Nanobody substitutions against a bacterial DUF721 domain-containing protein

The target is a bacterial DUF721 domain-containing protein, and the sequence used here may represent just one domain of it.

Target sequence: MKRKKFSIKPSQIPDIKTVLNETLKGSSLRLLLNKGVIINLFNEIINSLNPIFNSTVKVEDLNLKTKIIVVNVKNSTVKNEIFMYRSYIMNMINEKAGKKVINKIIFK

Starting nanobody (VHH): QVQLVESGGGLVQVGGSLRLSCVVSGSSFSGAIIGWYRQAPGKRREMVADILPNGGTNYAGSVKGRFTISRDNAKKTSYLQMNNVKPEDTGVYYCRLYSSGDYWGQGTQVTVSS

Here is the predicted structure of the unmutated complex.
């Protein structure tokens, strides 16, 4: 657990786990954890922009290799508004992650 | 045409205070997000603070409690009040505007001396 970048922490069993890796078994599962962190960052950031976004904007897909996040927005007024913040959202996700994990947001 | 002009940089002693300003022209200001970033020589540019249209603020952990970001929508200006400055605060400070586009100012140098 040592140290995902920008890792969370509730204190993680820190020391001490078997390590071979800290992570879980297989790379699929690590990818799932990484997706979850990025999706959580997205949701936190849009909540700080406008709490109403949380009920209207949903992450539909995230591809860590292409660095594309796809979001569904049920309301066209909200879609236009959040689109204006797309650069901020991407920049904040990447800043908090400590590396470039997203380079495009697709709004459906 | 959008312009961001930073000012207020200069030399300041460790433990001192300095206030930076960023005046925005050519863009709607009240609905925009304003960010302050800094870059020390040889390091990557890093976020220092931002302020949302609703007044909500975010700070890098390294400056929290010492710096305060604010905005005056009538003057289309953001301020960064830097208190209790440290040597590691030395760098070029940039204003960033997130609106329909993503814009940067030219930067203002802050040098903290002991």
């Amino acid at each position: 657990m040592k140290r995902k970048k920008f890792s969370i922490k509730p204190s993680q069993i820190p020391d001490i786990k078997t390590v071979l890796n800290e992570t879980l078994k297989g790379s699929s599962l690590r990818l799932l954890l990484n997706k979850g962190v990025i999706i959580n960052l997205f949701n936190e950031i849009i909540n700080s922009l406008n709490p109403i976004f949380n009920s209207t904007v949903k992450v539909e897909d995230l591809n860590l290799k292409t660095k594309i996040i796809v979001v569904n927005v049920k309301n066209s007024t909200v879609k236009n508004e959040i689109f204006m913040y797309r650069s901020y959202i991407m920049n904040m996700i990447n800043e908090k992650a400590g590396k470039k994990v997203i380079n495009k947001i697709i709004f459906k | 045409q959008v312009q961001l002009v930073e000012s207020g940089g200069g030399l300041v002693q460790v433990g001192g205070s300095l206030r930076l300003s960023c005046v925005v022209s050519g863009s709607s200001f009240s609905g925009a997000i304003i960010g302050w970033y800094r870059q020390a020589p040889g390091k990557r540019r890093e976020m220092v603070a931002d302020i949302l249209p609703n007044g909500g603020t975010n700070y890098a952990g390294s400056v929290k409690g010492r710096f305060t970001i604010s905005r005056d929508n009538a003057k289309k200006t953001s301020y960064l009040q830097m208190n209790n400055v440290k040597p590691e605060d030395t760098g070029v400070y940039y204003c960033r505007l997130y609106s329909s586009g993503d814009y940067w100012g030219q930067g203002t140098q802050v040098t903290v001396s002991s």

Numbering runs sequentially along each chain and follows no antibody scheme. The site is helical, taking in the target's Ser48 and Leu49 and the stretch from Glu81 to Glu95. At the start, the nanobody's Ile33 (CDR1), Asp50 and Leu52 (CDR2) and Tyr98 (CDR3) surround the target's Tyr88, while its Asp102 hydrogen-bonds to the target's Ser87. All structures and binding outcomes here are computed, and none has been measured. Each design is made from and compared with the working design, the best so far.

For N54Q/Y98N, the takeaway is that predicted binding deteriorates sharply. Asn54 in CDR2 only grazes the target's Ser48 and Leu49, whereas Tyr98 rests against its Ser87 and Tyr88. The variant has no reliable modelled placement. Losing the aromatic ring is a plausible cause, though the two substitutions are not separated.

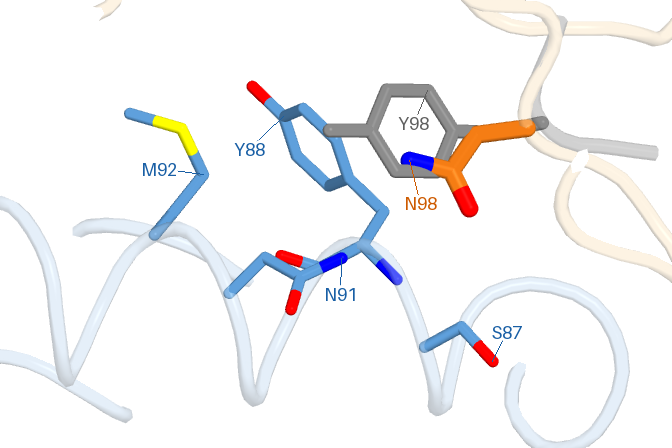
Y98N beside the target's Ser87, Tyr88, Asn91 and Met92, with the old side chain gray, the new one orange and target residues blue. Only one of the repeated predictions is pictured each time, with dashes for its possible hydrogen bonds; a bond that most other predictions lack is treated as absent in the text.

With R96L/Y98F, the predicted interaction is essentially undisturbed. In CDR3, Leu96 drops the faint contact of Arg96 with the target's Asn91, and Phe98 keeps the packing on Ser87 and Tyr88. The nanobody's Asn58 gains a hydrogen bond to Tyr88. The ring may matter more than its hydroxyl here. Neither substitution is kept.

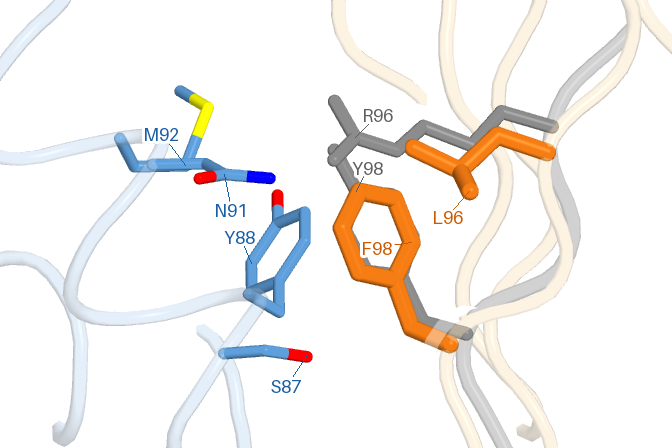
R96L/Y98F near the target's Ser87, Tyr88, Asn91 and Met92.

In the model, L52Y/N54Y appears to compromise binding. Leu52 normally lies against the target's Leu49 and Tyr88, and with two tyrosines in CDR2 no dependable pose emerges. The rings may be too bulky for this spot.

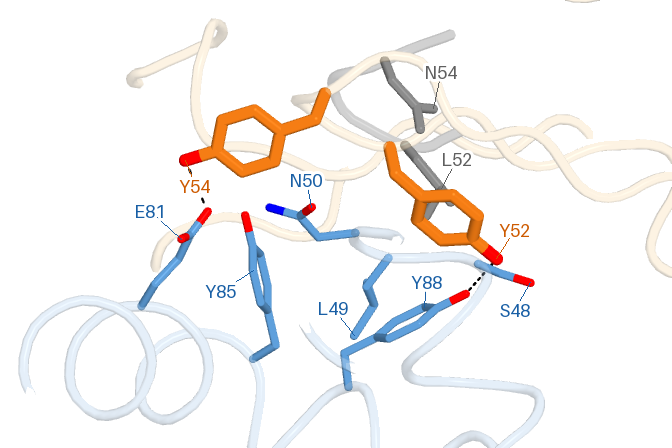
L52Y/N54Y with the target's Ser48, Leu49, Asn50, Glu81, Tyr85 and Tyr88.

Next is D50Q/P53Y, and the predicted call is greatly reduced binding. Asp50 both packs against and hydrogen-bonds to the target's Tyr88, while Pro53 just brushes its Tyr85. The variant cannot be placed with confidence. Either losing the carboxylate or replacing the loop's rigid proline could be responsible.

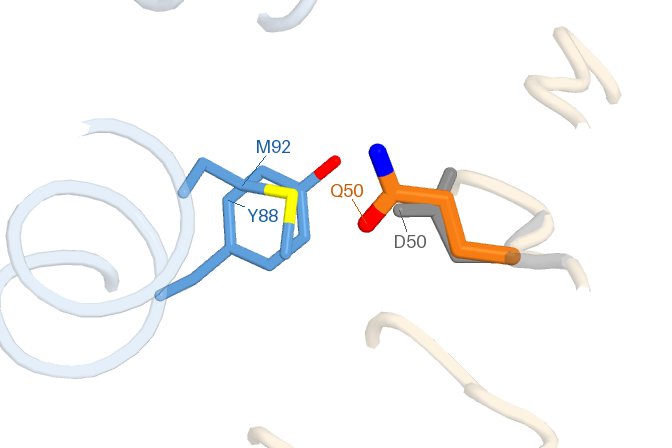
D50Q, laid onto the earlier design's pose, near the target's Tyr88 and Met92.

The takeaway for S99R is that predicted binding improves. Ser99 in CDR3 hardly reaches the target's Met84, but arginine packs against it, probably using the long nonpolar part of its side chain. The neighbouring Ser100 also gains a backbone-to-backbone hydrogen bond with Met84. This becomes the working design.

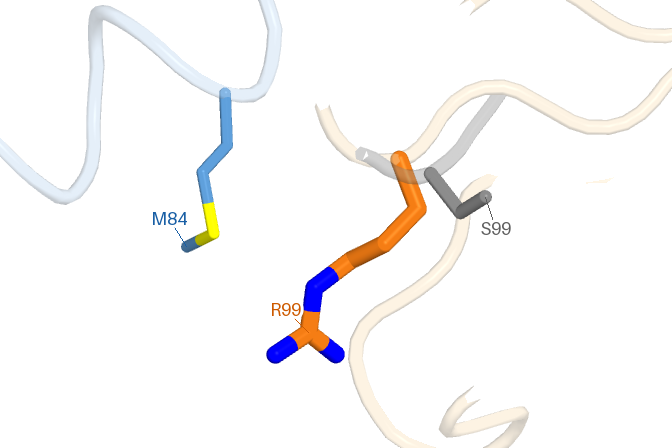
S99R beside the target's Met84.

Due to D50T, the modelled interaction is undermined. Threonine still touches the target's Tyr88 but loses the hydrogen bond. This single substitution suggests that the aspartate's carboxylate, a good acceptor for a tyrosine hydroxyl, contributes more than packing alone. Asp50 stays.

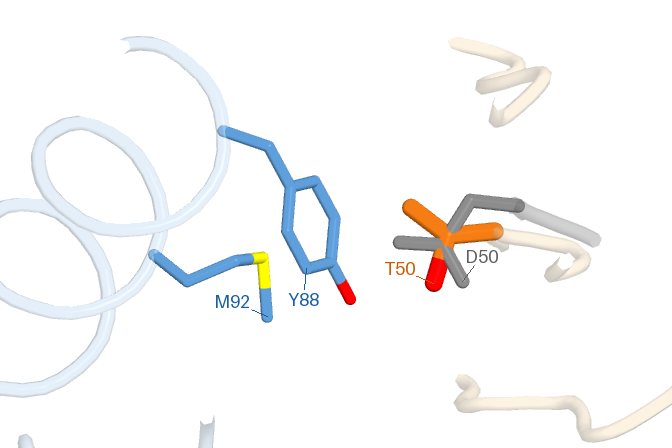
D50T beside the target's Tyr88 and Met92.

By the calculation, G31R appears to boost binding. This CDR1 position keeps its backbone hydrogen bond to the target's Tyr85, and the nanobody's Asn54 gains one to the backbone of the target's Ser48. Later models show Arg31 in a salt bridge with the target's Glu81, so charge pairing may help, although that contact is not evident yet. G31R joins the working design.

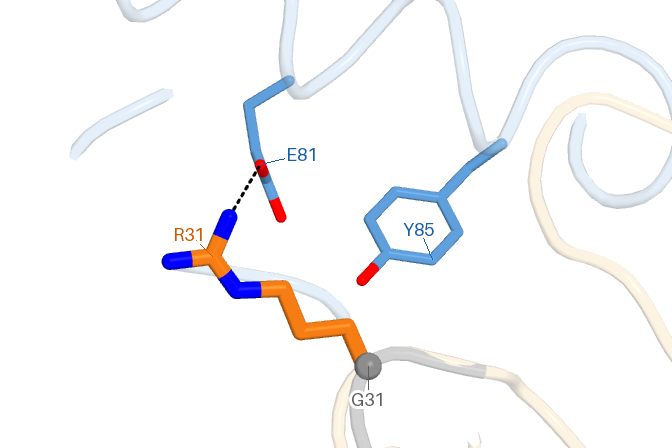
G31R near the target's Glu81 and Tyr85.

For Y98I, the predicted call is a large loss of binding. In the working design, Tyr98 now hydrogen-bonds to the target's Asn91 as well as packing on Ser87 and Tyr88. Isoleucine yields no trustworthy pose, suggesting that a branched hydrophobic group cannot stand in for the flat ring.

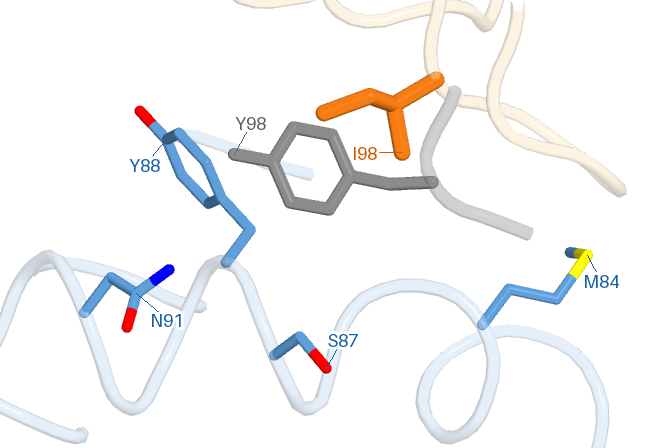
Y98I among the target's Met84, Ser87, Tyr88 and Asn91.

With Y98L/R99Y, predicted binding deteriorates. Leu98 preserves the packing but not the hydrogen bond to the target's Asn91, which the nanobody's Asp102 picks up. Tyr99 lies against the target's Met84 and Tyr85 but gives up the salt bridge that Arg99 by now makes with Glu81. The nanobody's Asp50 also loses hold of Tyr88. The added packing seems not to repay these polar losses, and neither substitution is kept.

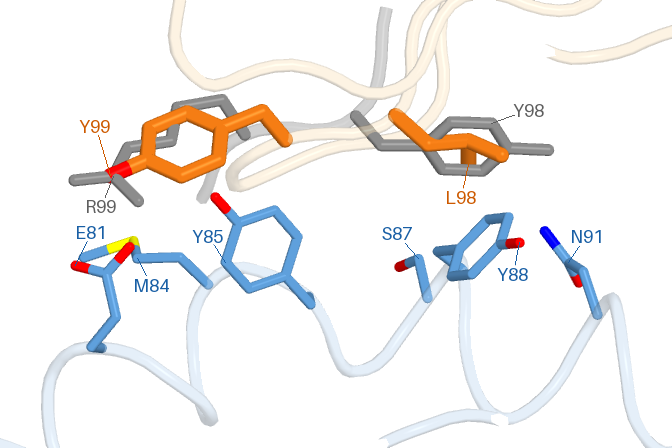
Y98L/R99Y with the target's Glu81, Met84, Tyr85, Ser87, Tyr88 and Asn91.

Through I33V/S100R, the modelled interaction is reinforced. Val33 stays against the target's Tyr85 and Tyr88 while shedding the contact Ile33 has with Leu49. Arg100 keeps the backbone hydrogen bond with the target's Met84 and adds packing there, but loses the one Ser100 makes to Arg86. Which substitution helps is unresolved, and both carry forward.

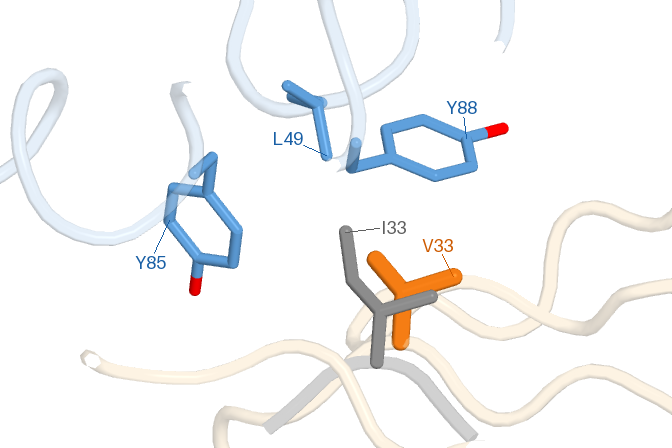
I33V beside the target's Leu49, Tyr85 and Tyr88.

In the prediction, I34V/R100G appears to boost binding. Position 34 in CDR1 has no lasting target contact as either residue. Gly100 gives up the side-chain packing on the target's Met84, keeps the backbone bond to it and restores the backbone bond to Arg86. Glycine's flexibility may help the loop settle, though an indirect effect of Val34 is also possible. Both enter the working design.

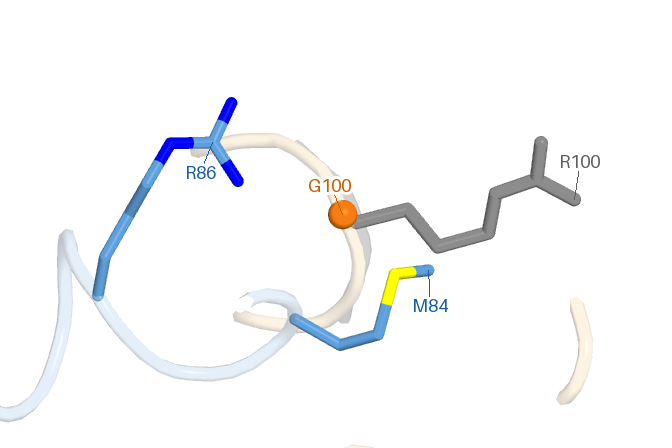
R100G beside the target's Met84 and Arg86.

Turning to R31E/D50S, the predicted call is much weaker binding, with no credible pose. Glutamate puts a negative charge where Arg31 pairs with the target's Glu81, and serine removes the carboxylate that bonds to Tyr88. Either could account for the loss.

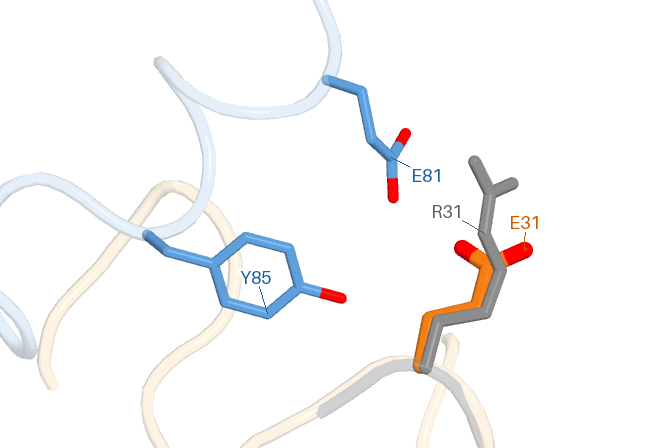
R31E, laid onto the earlier design's pose, near the target's Glu81 and Tyr85.

The takeaway for Y98S is that expected binding deteriorates. Serine still touches the target's Tyr88 but loses Ser87 and Asn91. The nanobody's Gly100 also loses its bond to Arg86, and its Asp102 leaves Ser87, suggesting that the tyrosine supports the surrounding CDR3 loop. Tyr98 stays.

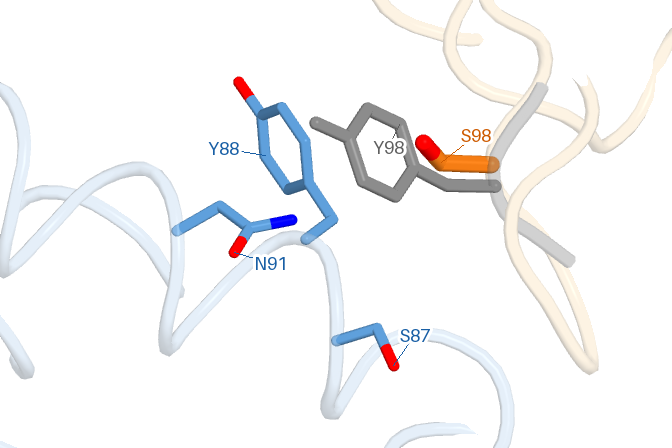
Y98S beside the target's Ser87, Tyr88 and Asn91.

Due to D50A/R99E, the predicted interaction is severely undermined, and the placement becomes uncertain. Ala50 cannot hydrogen-bond through its side chain to the target's Tyr88. Glu99 replaces an arginine that engages the target's Glu81, Met84 and Tyr85, and probably repels Glu81. Their separate costs are unknown.

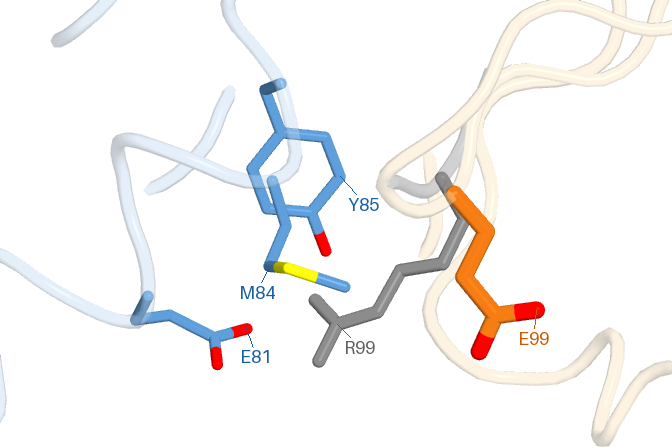
R99E, laid onto the earlier design's pose, near the target's Glu81, Met84 and Tyr85.

As modelled, V33N appears to compromise binding badly, leaving no convincing pose. Val33 sits against the rings of the target's Tyr85 and Tyr88. Asparagine is similar in size, so the likely problem is a polar amide in a spot that suits hydrocarbon.

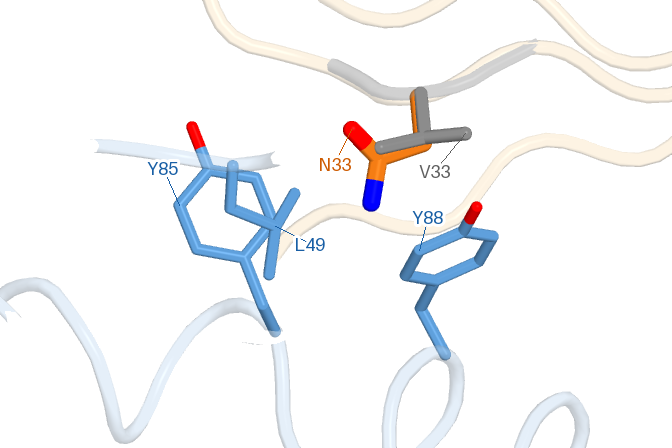
V33N, laid onto the earlier design's pose, near the target's Leu49, Tyr85 and Tyr88.

For Y98R, the predicted call is greatly reduced binding. Arginine retains contact with the target's Tyr88 but not Ser87 or Asn91. The nanobody's Asp50 disengages from Tyr88 and its Arg99 loses the hydrogen bond to Tyr85, which a new bond from its Asn58 to Tyr88 apparently cannot offset. Arginine seems a poor replacement for the ring, and the working design stands.

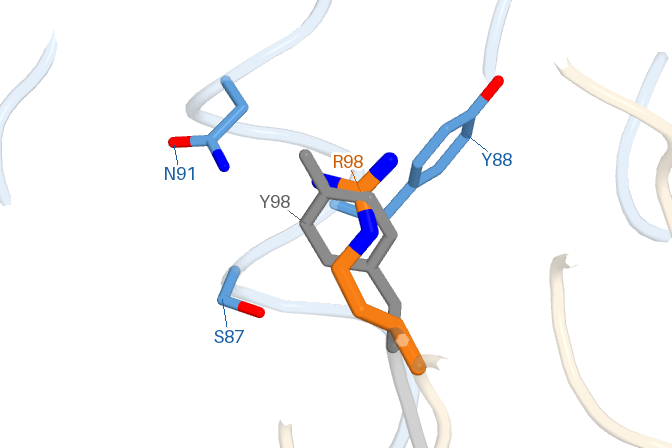
Y98R beside the target's Ser87, Tyr88 and Asn91.

The best design overall carries G31R/I33V/I34V/S99R/S100G relative to the start. Its interface is modelled with confidence, and its predicted binding is far better than that of the starting nanobody.

Final sequence: QVQLVESGGGLVQVGGSLRLSCVVSGSSFSRAVVGWYRQAPGKRREMVADILPNGGTNYAGSVKGRFTISRDNAKKTSYLQMNNVKPEDTGVYYCRLYRGGDYWGQGTQVTVSS

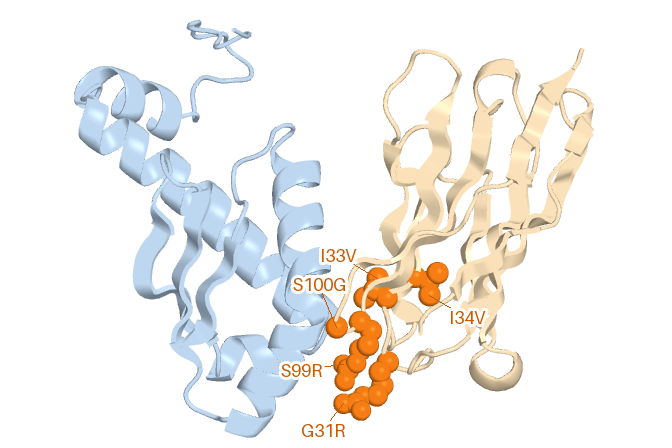
The whole final complex, with the target pale blue, the nanobody pale orange and side chains that differ from the start as orange spheres.

The predictions favor a binder that encloses the target's Tyr88. That takes a small hydrophobic residue at nanobody position 33, an aspartate at 50 for the hydrogen bond, and an aromatic ring at 98, where tyrosine also reaches the target's Asn91. Leu52, Pro53 and Asn54 in CDR2 cover the target's Ser48, Leu49 and Tyr85. Arginines at 31 and 99 pair with the target's Glu81, and Arg99 also lies along Met84. Position 100 holds the target's Met84 and Arg86 through its backbone, for which glycine suffices.

The predictions argue against a polar residue at 33, replacing Asp50, or a non-aromatic residue at 98. Acidic residues at 31 or 99 and bulky rings at 52 to 54 also look unfavorable, though that evidence comes only from paired substitutions.